Side-chain swaps in an antibody Fv against EspC

The target is the excreted virulence factor EspC from Actinomycetes: MVHQGKEFGVDLYELEKVAKVDFPVIAADYADAIGSCERLRSDLAQVLQRPEQFGGGTLGPVYQAYLELHDTVTGYLKETKTNLDDTAAALDRAASRYAETDEVARDELHRRAQSDPELSGKI

The starting Fv, numbered sequentially along each chain, is: VH: EVQLVQSGAEVKKPGESLKISCKGSGYTSTRYDIGWVRQMPGKGLEWMGDIIRSDSKIYYSEKFKVQVTISADKSISTAYLQWSSLKASDTAMYYCARLSNGGELALYYWGQGTLVTVSS VL: DIVMTQTPLSLSVTPGQPASISCRSSQSLFLLLLGNQLHWYLQKPGQSPQLLIYEASNRAEGVPDRFSGSGSGTDFTLKISRVEAEDVGVYYCMQALGISDTFGQGTKVEIK

Predicted starting complex, target first:
């Protein structure tokens, strides 16, 4: 694999776009979903509680099963967002480091990033 | 050609501060990515962190990120590794290293090492 | 952090015989457009480390062709076709994929 010149600079630009635009957009969607799940979680805990004076345990197992499922799903969403954030950071680091090794590639990366509204000022 | 020259050996006491340096030469000042590697006596290599010159981004190993500070002075092509309060367990050889000019993320250029001894 | 595991940790070789060192990562080191972010270093006694192989299979400048690297993804191998006295030292693999680099534990190669 050739890691130099203008073609490599285009590759670095594409990686930076994934790292600084594409993954953050997806991660923001996950953040919104997590927030919605946490608001629902609070509401469910209050609404679905069984009055203790009438055998608070008979609906408890069903209620607890819902909370466990909900919490499991929320956990997967949080884990996925974390993985997206970490992957974006790793891609950005790799692209930045490779740009330090070849001036022609670095110049091409910066040229394309400056003309891209989604990346301008971020490189 | 490309050279990384590190500051000299240090003998320190626990609790003292220390700043060691790595000065680069033989290349353009705009190509400046320096990593730090620790080697405790008789042990293997441990990556501590690096500084990416273009954005002054600093990356730390989780193990070291609260123990040391990495910095650089672009005007003199020098990177630094710094402790605010040394411990005896900081006794080690410290290397700086730099990426190649050939478009790979490999540490091709290595300094000679700085031996830091911390003892009562 | 990506965990790098080397085997064996120590290797005693008769001069002129081959040697093989394995390196395994906890996750794939293949990066689309950039290749395998796995490098091999040798530290000879009393010296700074030196680069041997970059991106799994490419010899660094000045490295003899008796050294070769292979593998992809999570499993990588460094081979020395005929070990010489000057090859004594500790061999390290290193991943450069993540937001932090990680060395393997090292493999000490000695002459029998």
């Amino acid at each position: 694999m050739v890691h130099q010149g203008k073609e490599f600079g285009v590759d670095l630009y594409e990686l930076e776009k994934v790292a600084k635009v594409d993954f953050p957009v997806i991660a923001a969607d996950y953040a919104d979903a997590i927030g919605s799940c946490e608001r629902l979680r609070s509401d469910l805990a209050q609404v679905l509680q069984r009055p203790e004076q009438f055998g608070g345990g008979t609906l408890g197992p069903v209620y607890q099963a819902y909370l466990e499922l909900h919490d499991t799903v929320t956990g997967y969403l949080k884990e996925t967002k974390t993985n997206l954030d970490d992957t974006a950071a790793a891609l950005d680091r790799a692209a930045s480091r490779y740009a330090e090794t070849d001036e022609v590639a670095r110049d091409e990366l910066h040229r394309r990033a400056q003309s891209d509204p989604e990346l301008s000022g971020k490189i | 050609e490309v050279q990384l020259v590190q500051s000299g050996a240090e003998v320190k006491k626990p609790g003292e501060s220390l700043k060691i340096s790595c000065k680069g030469s033989g290349y353009t000042s705009t190509r400046y990515d320096i990593g730090w590697v620790r080697q405790m006596p008789g042990k293997g290599l441990e990556w501590m962190g690096d500084i990416i010159r273009s954005d002054s981004k600093i990356y730390y190993s989780e193990k070291f990120k609260v123990q040391v500070t990495i910095s650089a002075d672009k005007s003199i092509s020098t990177a630094y590794l710094q402790w605010s309060s040394l411990k005896a367990s900081d006794t080690a050889m410290y290397y700086c290293a730099r990426l190649s000019n050939g478009g790979e993320l490999a540490l091709y250029y290595w300094g000679q090492g700085t031996l830091v001894t911390v003892s009562s | 952090d990506i965990v790098m595991t080397q085997t064996p940790l120590s290797l005693s070789v008769t001069p002129g015989q081959p040697a093989s060192i394995s390196c395994r990562s906890s996750q794939s080191l293949f990066l689309l457009l950039l290749g395998n972010q796995l490098h091999w270093y040798l530290q000879k006694p009393g010296q700074s480390p030196q680069l041997l192989i970059y991106e799994a299979s490419n010899r660094a400048e000045g490295v003899p062709d008796r050294f070769s690297g292979s593998g992809s993804g999570t499993d990588f191998t460094l081979k020395i076709s005929r070990v010489e006295a000057e090859d004594v030292g500790v061999y390290y693999c290193m991943q450069a994929l993540g937001i932090s680099d990680t060395f393997g534990q090292g493999t000490k190669v000695e002459i029998k």

Every structure and outcome here is a computed prediction, and none rests on a binding measurement.

Mutant 1. Heavy-chain L99->E and L105->V, with light-chain L34->F, are predicted to be tolerated. Heavy-chain E99 trades packing against target R97 and T101 for a salt bridge to that arginine, while the shorter heavy-chain V105 keeps target R97 and Y98 but loses A94. In CDR-L1, the phenylalanine gives up a backbone hydrogen bond to target H3 and adds L12 to its nonpolar target neighbors F8, L15 and Y98. Gains and losses may cancel, and the starting design remains the parent, the best design so far.

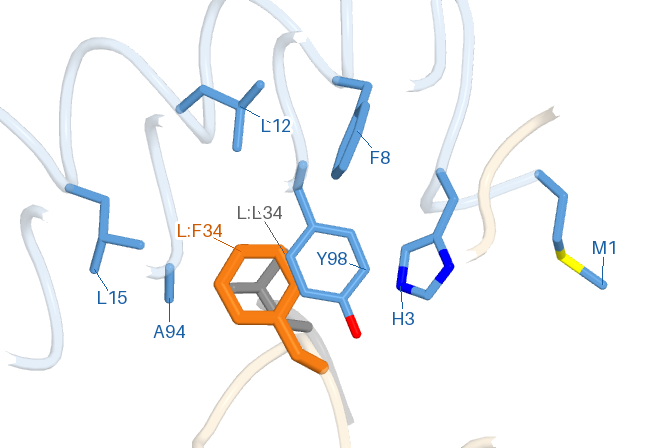
Light-chain L34->F near target F8, L12, L15 and Y98, with the old side chain gray, the new one orange and target residues blue. These views use one predicted model apiece and draw its polar contacts as dashes; only those that persist from model to model count as bonds in the text.

Mutant 2. With light-chain L31->D and L97->F, predicted affinity is lower. In the parent, light-chain L31 rests against target L91, and light-chain L97 grazes target A90. The mutant cannot be placed reliably, so its contacts are unknown. A charge beside a target leucine is a plausible cost, but the two swaps cannot be judged separately.

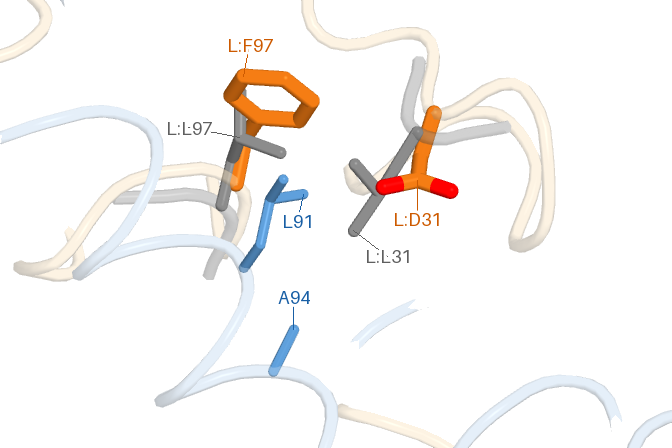
Light-chain L31->D and L97->F, with target L91 and A94.

Mutant 3. Heavy-chain D33->Y is predicted to be advantageous. This CDR-H1 aspartate has no consistent partner, whereas the tyrosine lies against target R97. Nearby, heavy-chain Y32 gains a backbone hydrogen bond to target E100, heavy-chain I52 packs against that same glutamate, and heavy-chain R31 meets target R106. An aromatic ring offers an arginine a broad surface, which probably helps the surrounding loops settle. This mutant becomes the parent.

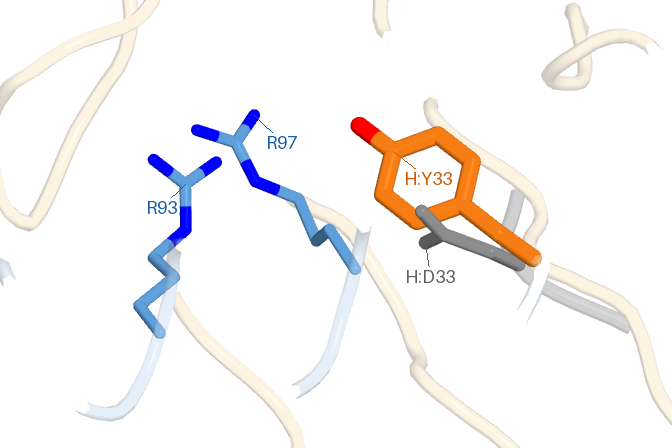
Heavy-chain D33->Y, with target R93 and R97.

Mutant 4. Heavy-chain D55->L, K57->Y and Y59->Q, all in CDR-H2, are disfavored by the calculation. The leucine finds no steady partner where the aspartate brushes target S96. Replacing the lysine removes a salt bridge to target D92, along with a close approach to the like-charged target K20. The glutamine only skims target R93, against which heavy-chain Y59 packs in the parent. Losing that ring may matter, although no single swap is isolated.

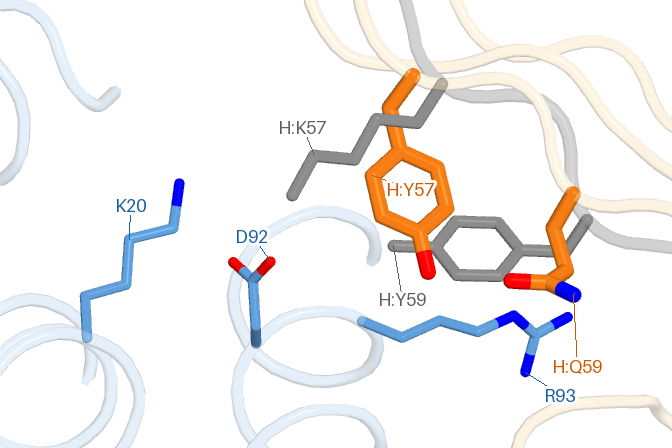
Heavy-chain K57->Y and Y59->Q, with target K20, D92 and R93.

Mutant 5. Heavy-chain G103->L is predicted to be severely damaging. The CDR-H3 glycine makes only glancing contact with target H3 and T101, and the mutant has no dependable binding geometry. Glycine permits backbone shapes that other residues resist, but the contacts do not establish why leucine costs so much.

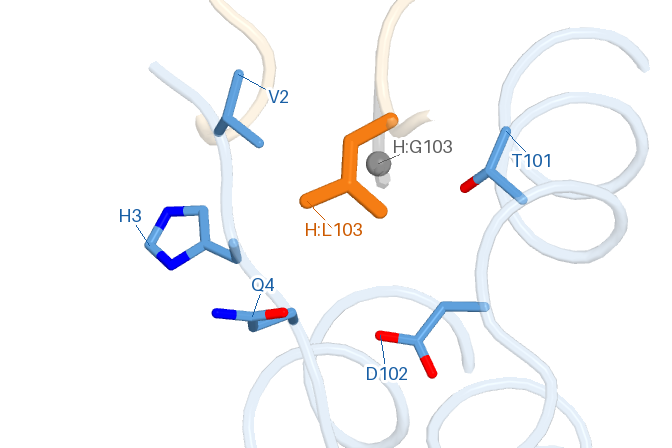
Heavy-chain G103->L, with target H3, Q4, T101 and D102.

Mutant 6. Heavy-chain K57->S and L105->H, with light-chain G35->N, leave predicted affinity about the same. The serine drops both the salt bridge to target D92 and the likely repulsion from target K20, suggesting that the lysine is dispensable. The histidine stays against target Y98 and exchanges packing on target R97 for hydrogen bonds to target T101 and the H3 backbone. The asparagine adds only faint contact, and heavy-chain D50 gains a salt bridge to target R97. The parent is still mutant 3.

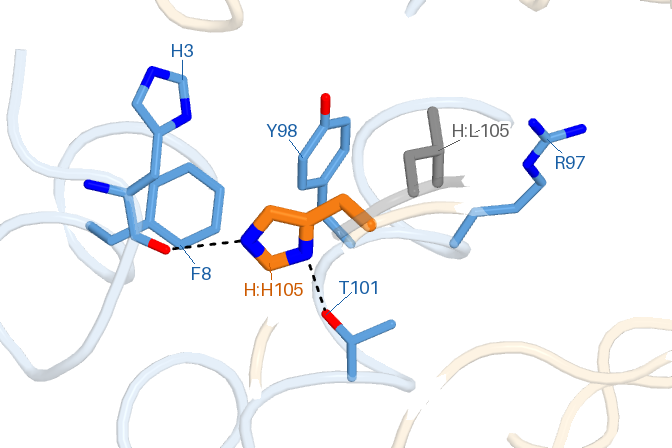
Heavy-chain L105->H, with target H3, R97, Y98 and T101.

Mutant 7. Pairing heavy-chain D50->I with light-chain L34->Y makes predicted affinity far lower. In the parent, the aspartate forms a salt bridge with target R93, and the leucine sits against target F8, L15 and Y98. No trustworthy pose emerges for the mutant. Depriving the arginine of a countercharge is a likely cause, though a tyrosine hydroxyl in a nonpolar patch could also contribute.

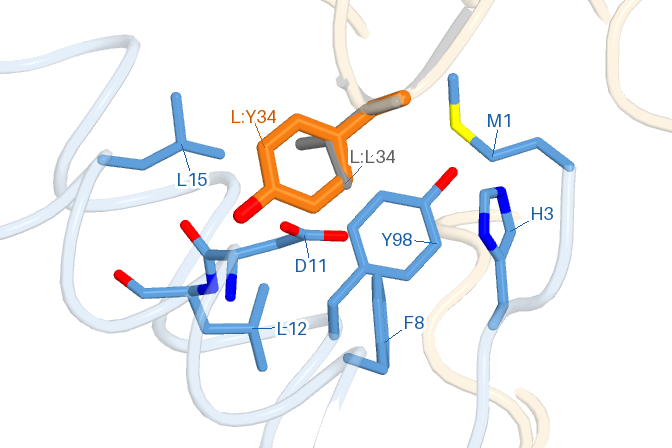
Light-chain L34->Y, laid onto the parent's pose, with target F8, D11, L15 and Y98.

Mutant 8. The calculation strongly disfavors heavy-chain I52->T and N101->Y combined with light-chain G98->F. The smaller threonine keeps target E100 but loses the isoleucine's packing against target S96 and R97. Heavy-chain Y101 remains marginal, and light-chain F98 preserves the backbone hydrogen bond to target R93. Elsewhere, light-chain L33 and L34 both lose target L15. Thinner packing in two regions may explain the drop.

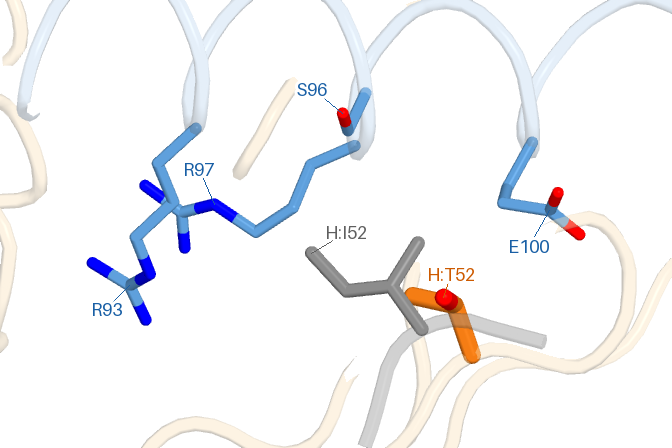
Heavy-chain I52->T, with target S96, R97 and E100.

Mutant 9. Light-chain D101->Y is predicted to be highly damaging. This CDR-L3 aspartate forms salt bridges with both target R93 and R97, and with tyrosine the complex cannot be modelled confidently. The loss belongs to this one swap, probably because a bulky neutral ring cannot replace a compact negative charge shared by two arginines.

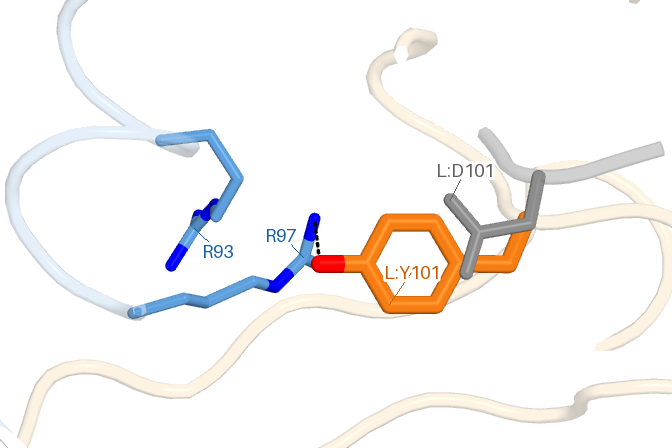
Light-chain D101->Y, with target R93 and R97.

Mutant 10. With heavy-chain R53->S and light-chain L33->S, predicted affinity is higher. Heavy-chain S53 hydrogen-bonds to target E100, which the arginine hardly contacts, and heavy-chain L105 gains packing against target A94. The light chain gives up ground: its S33 lacks the leucine's packing on target D11 and L15, its L34 loses target L15, and its Q37 and E55 each lose an interaction with target Y98. The heavy-chain gains may outweigh these losses. Both serines pass into the new parent.

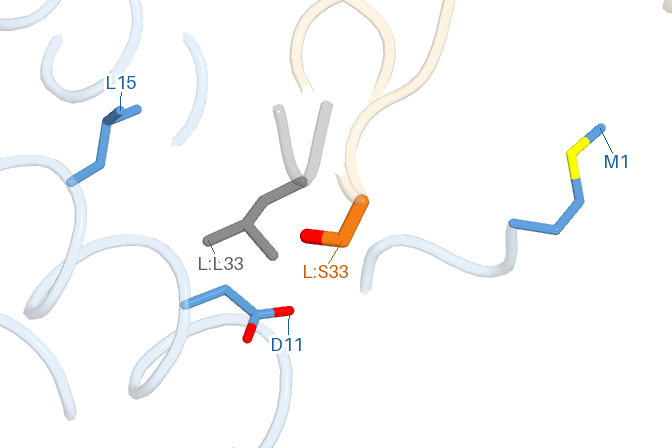
Light-chain L33->S, with target M1, D11 and L15.

Mutant 11. Heavy-chain N101->D with light-chain S33->A is disfavored by the calculation. Both positions touch the target only lightly before and after, the first at target T101 and the second near target M1. The clearest change is indirect, as heavy-chain S53 loses its hydrogen bond to target E100. The new negative charge may be unwelcome near this acidic stretch, but the contacts leave the cause open.

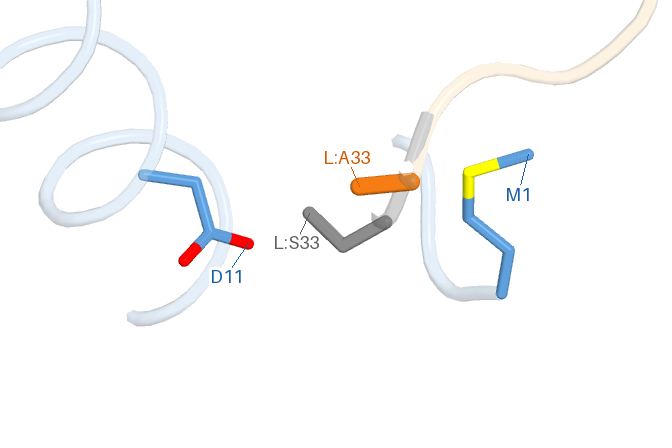
Light-chain S33->A, with target M1 and D11.

Mutant 12. Heavy-chain G103->Y is predicted to be tolerated. The tyrosine makes no lasting target contact in place of the glycine's faint ones. Neighboring heavy-chain E104 gains hydrogen bonds to target H3 and Y98, while light-chain E55 loses its bond to target H3. Bulk alone therefore seems not to explain mutant 5, although the parents differ. Mutant 10 stays the parent.

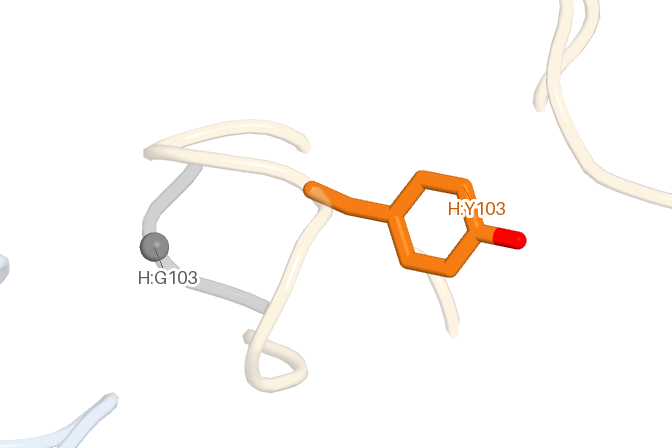
Heavy-chain G103->Y, with the old binder laid onto the new pose and no target residue near enough to draw.

Mutant 13. Heavy-chain G103->S and L105->S are predicted to be damaging together. Heavy-chain S103 engages target H3 more closely than glycine does, hydrogen-bonding to its backbone. Heavy-chain S105, however, keeps only target Y98 and loses A94 and R97, and light-chain A96 loses a backbone hydrogen bond to target R97. Since mutants carrying valine or histidine at heavy-chain position 105 hold level, serine may be too small there, despite new hydrogen bonds elsewhere.

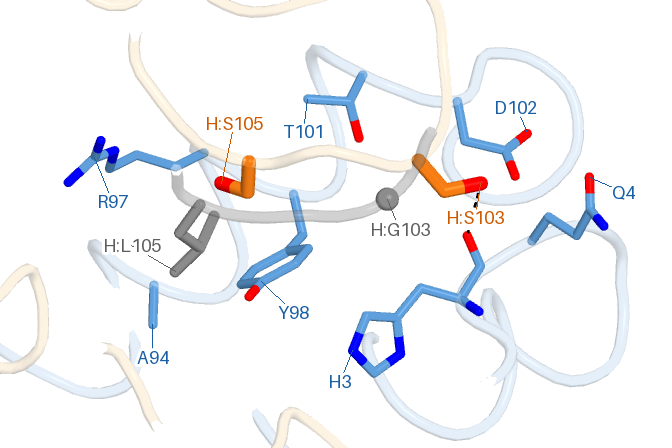
Heavy-chain G103->S and L105->S, with target H3, A94, R97 and Y98.

Mutant 14. Heavy-chain E104->G, with light-chain L34->F and L97->Y, is favored by the calculation. Where light-chain L34 meets target H3, F8 and Y98, the phenylalanine spreads across target F8, D11, L12, L15 and Y98. The other two positions remain peripheral. Light-chain E55 regains its hydrogen bond to target Y98, while heavy-chain R31 loses its bonds to the target backbone. Broader nonpolar packing is a plausible benefit, but the same phenylalanine brings no net gain in mutant 1, so it cannot take sole credit. All three swaps are kept.

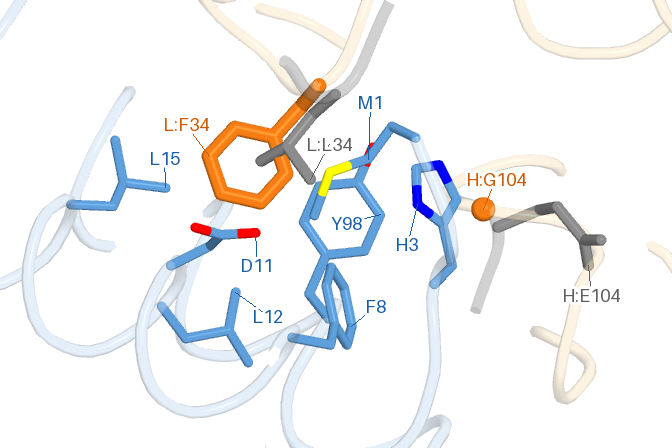
Light-chain L34->F and heavy-chain E104->G, with target F8, D11, L12, L15 and Y98.

Mutant 14 is the best design overall, with far higher predicted affinity than the start and an interface modelled with moderate confidence. It carries heavy-chain D33->Y, R53->S and E104->G, and light-chain L33->S, L34->F and L97->Y.

Its sequence is: VH: EVQLVQSGAEVKKPGESLKISCKGSGYTSTRYYIGWVRQMPGKGLEWMGDIISSDSKIYYSEKFKVQVTISADKSISTAYLQWSSLKASDTAMYYCARLSNGGGLALYYWGQGTLVTVSS VL: DIVMTQTPLSLSVTPGQPASISCRSSQSLFLLSFGNQLHWYLQKPGQSPQLLIYEASNRAEGVPDRFSGSGSGTDFTLKISRVEAEDVGVYYCMQAYGISDTFGQGTKVEIK

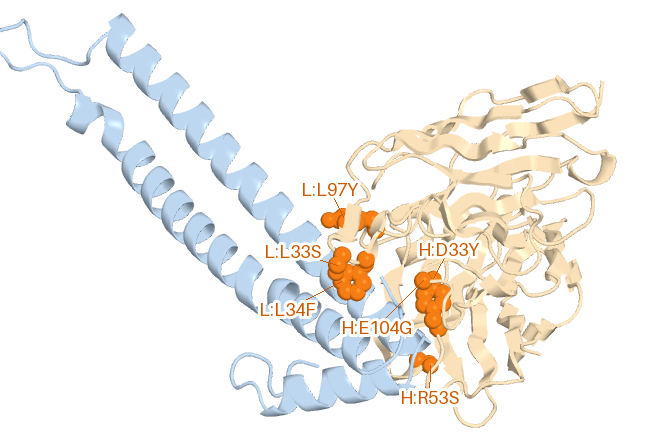
The final complex, with the target pale blue, the binder pale orange and side chains that differ from the start as orange spheres.

Above all, the predictions favor a binder that surrounds the helical target arginines R93 and R97 with both charge and packing. Light-chain D101 and, on less direct evidence, heavy-chain D50 supply the negative charge. Tyrosine at heavy-chain position 33 adds packing and is the only gain traced to a single swap. Heavy-chain I52, Y59 and a medium-sized residue at position 105 appear to support it.

Around target F8, L12, L15 and Y98, the predictions favor phenylalanine or leucine at light-chain position 34, with light-chain Q37 and E55 providing hydrogen bonds to the target tyrosine. Serines at heavy-chain position 53 and light-chain position 33 are favored as a pair. The clearest swaps to avoid are light-chain D101->Y and heavy-chain G103->L. Combined swaps also argue against removing the charge of heavy-chain D50, shrinking heavy-chain I52 or L105 to small polar residues, and placing an acid beside target L91.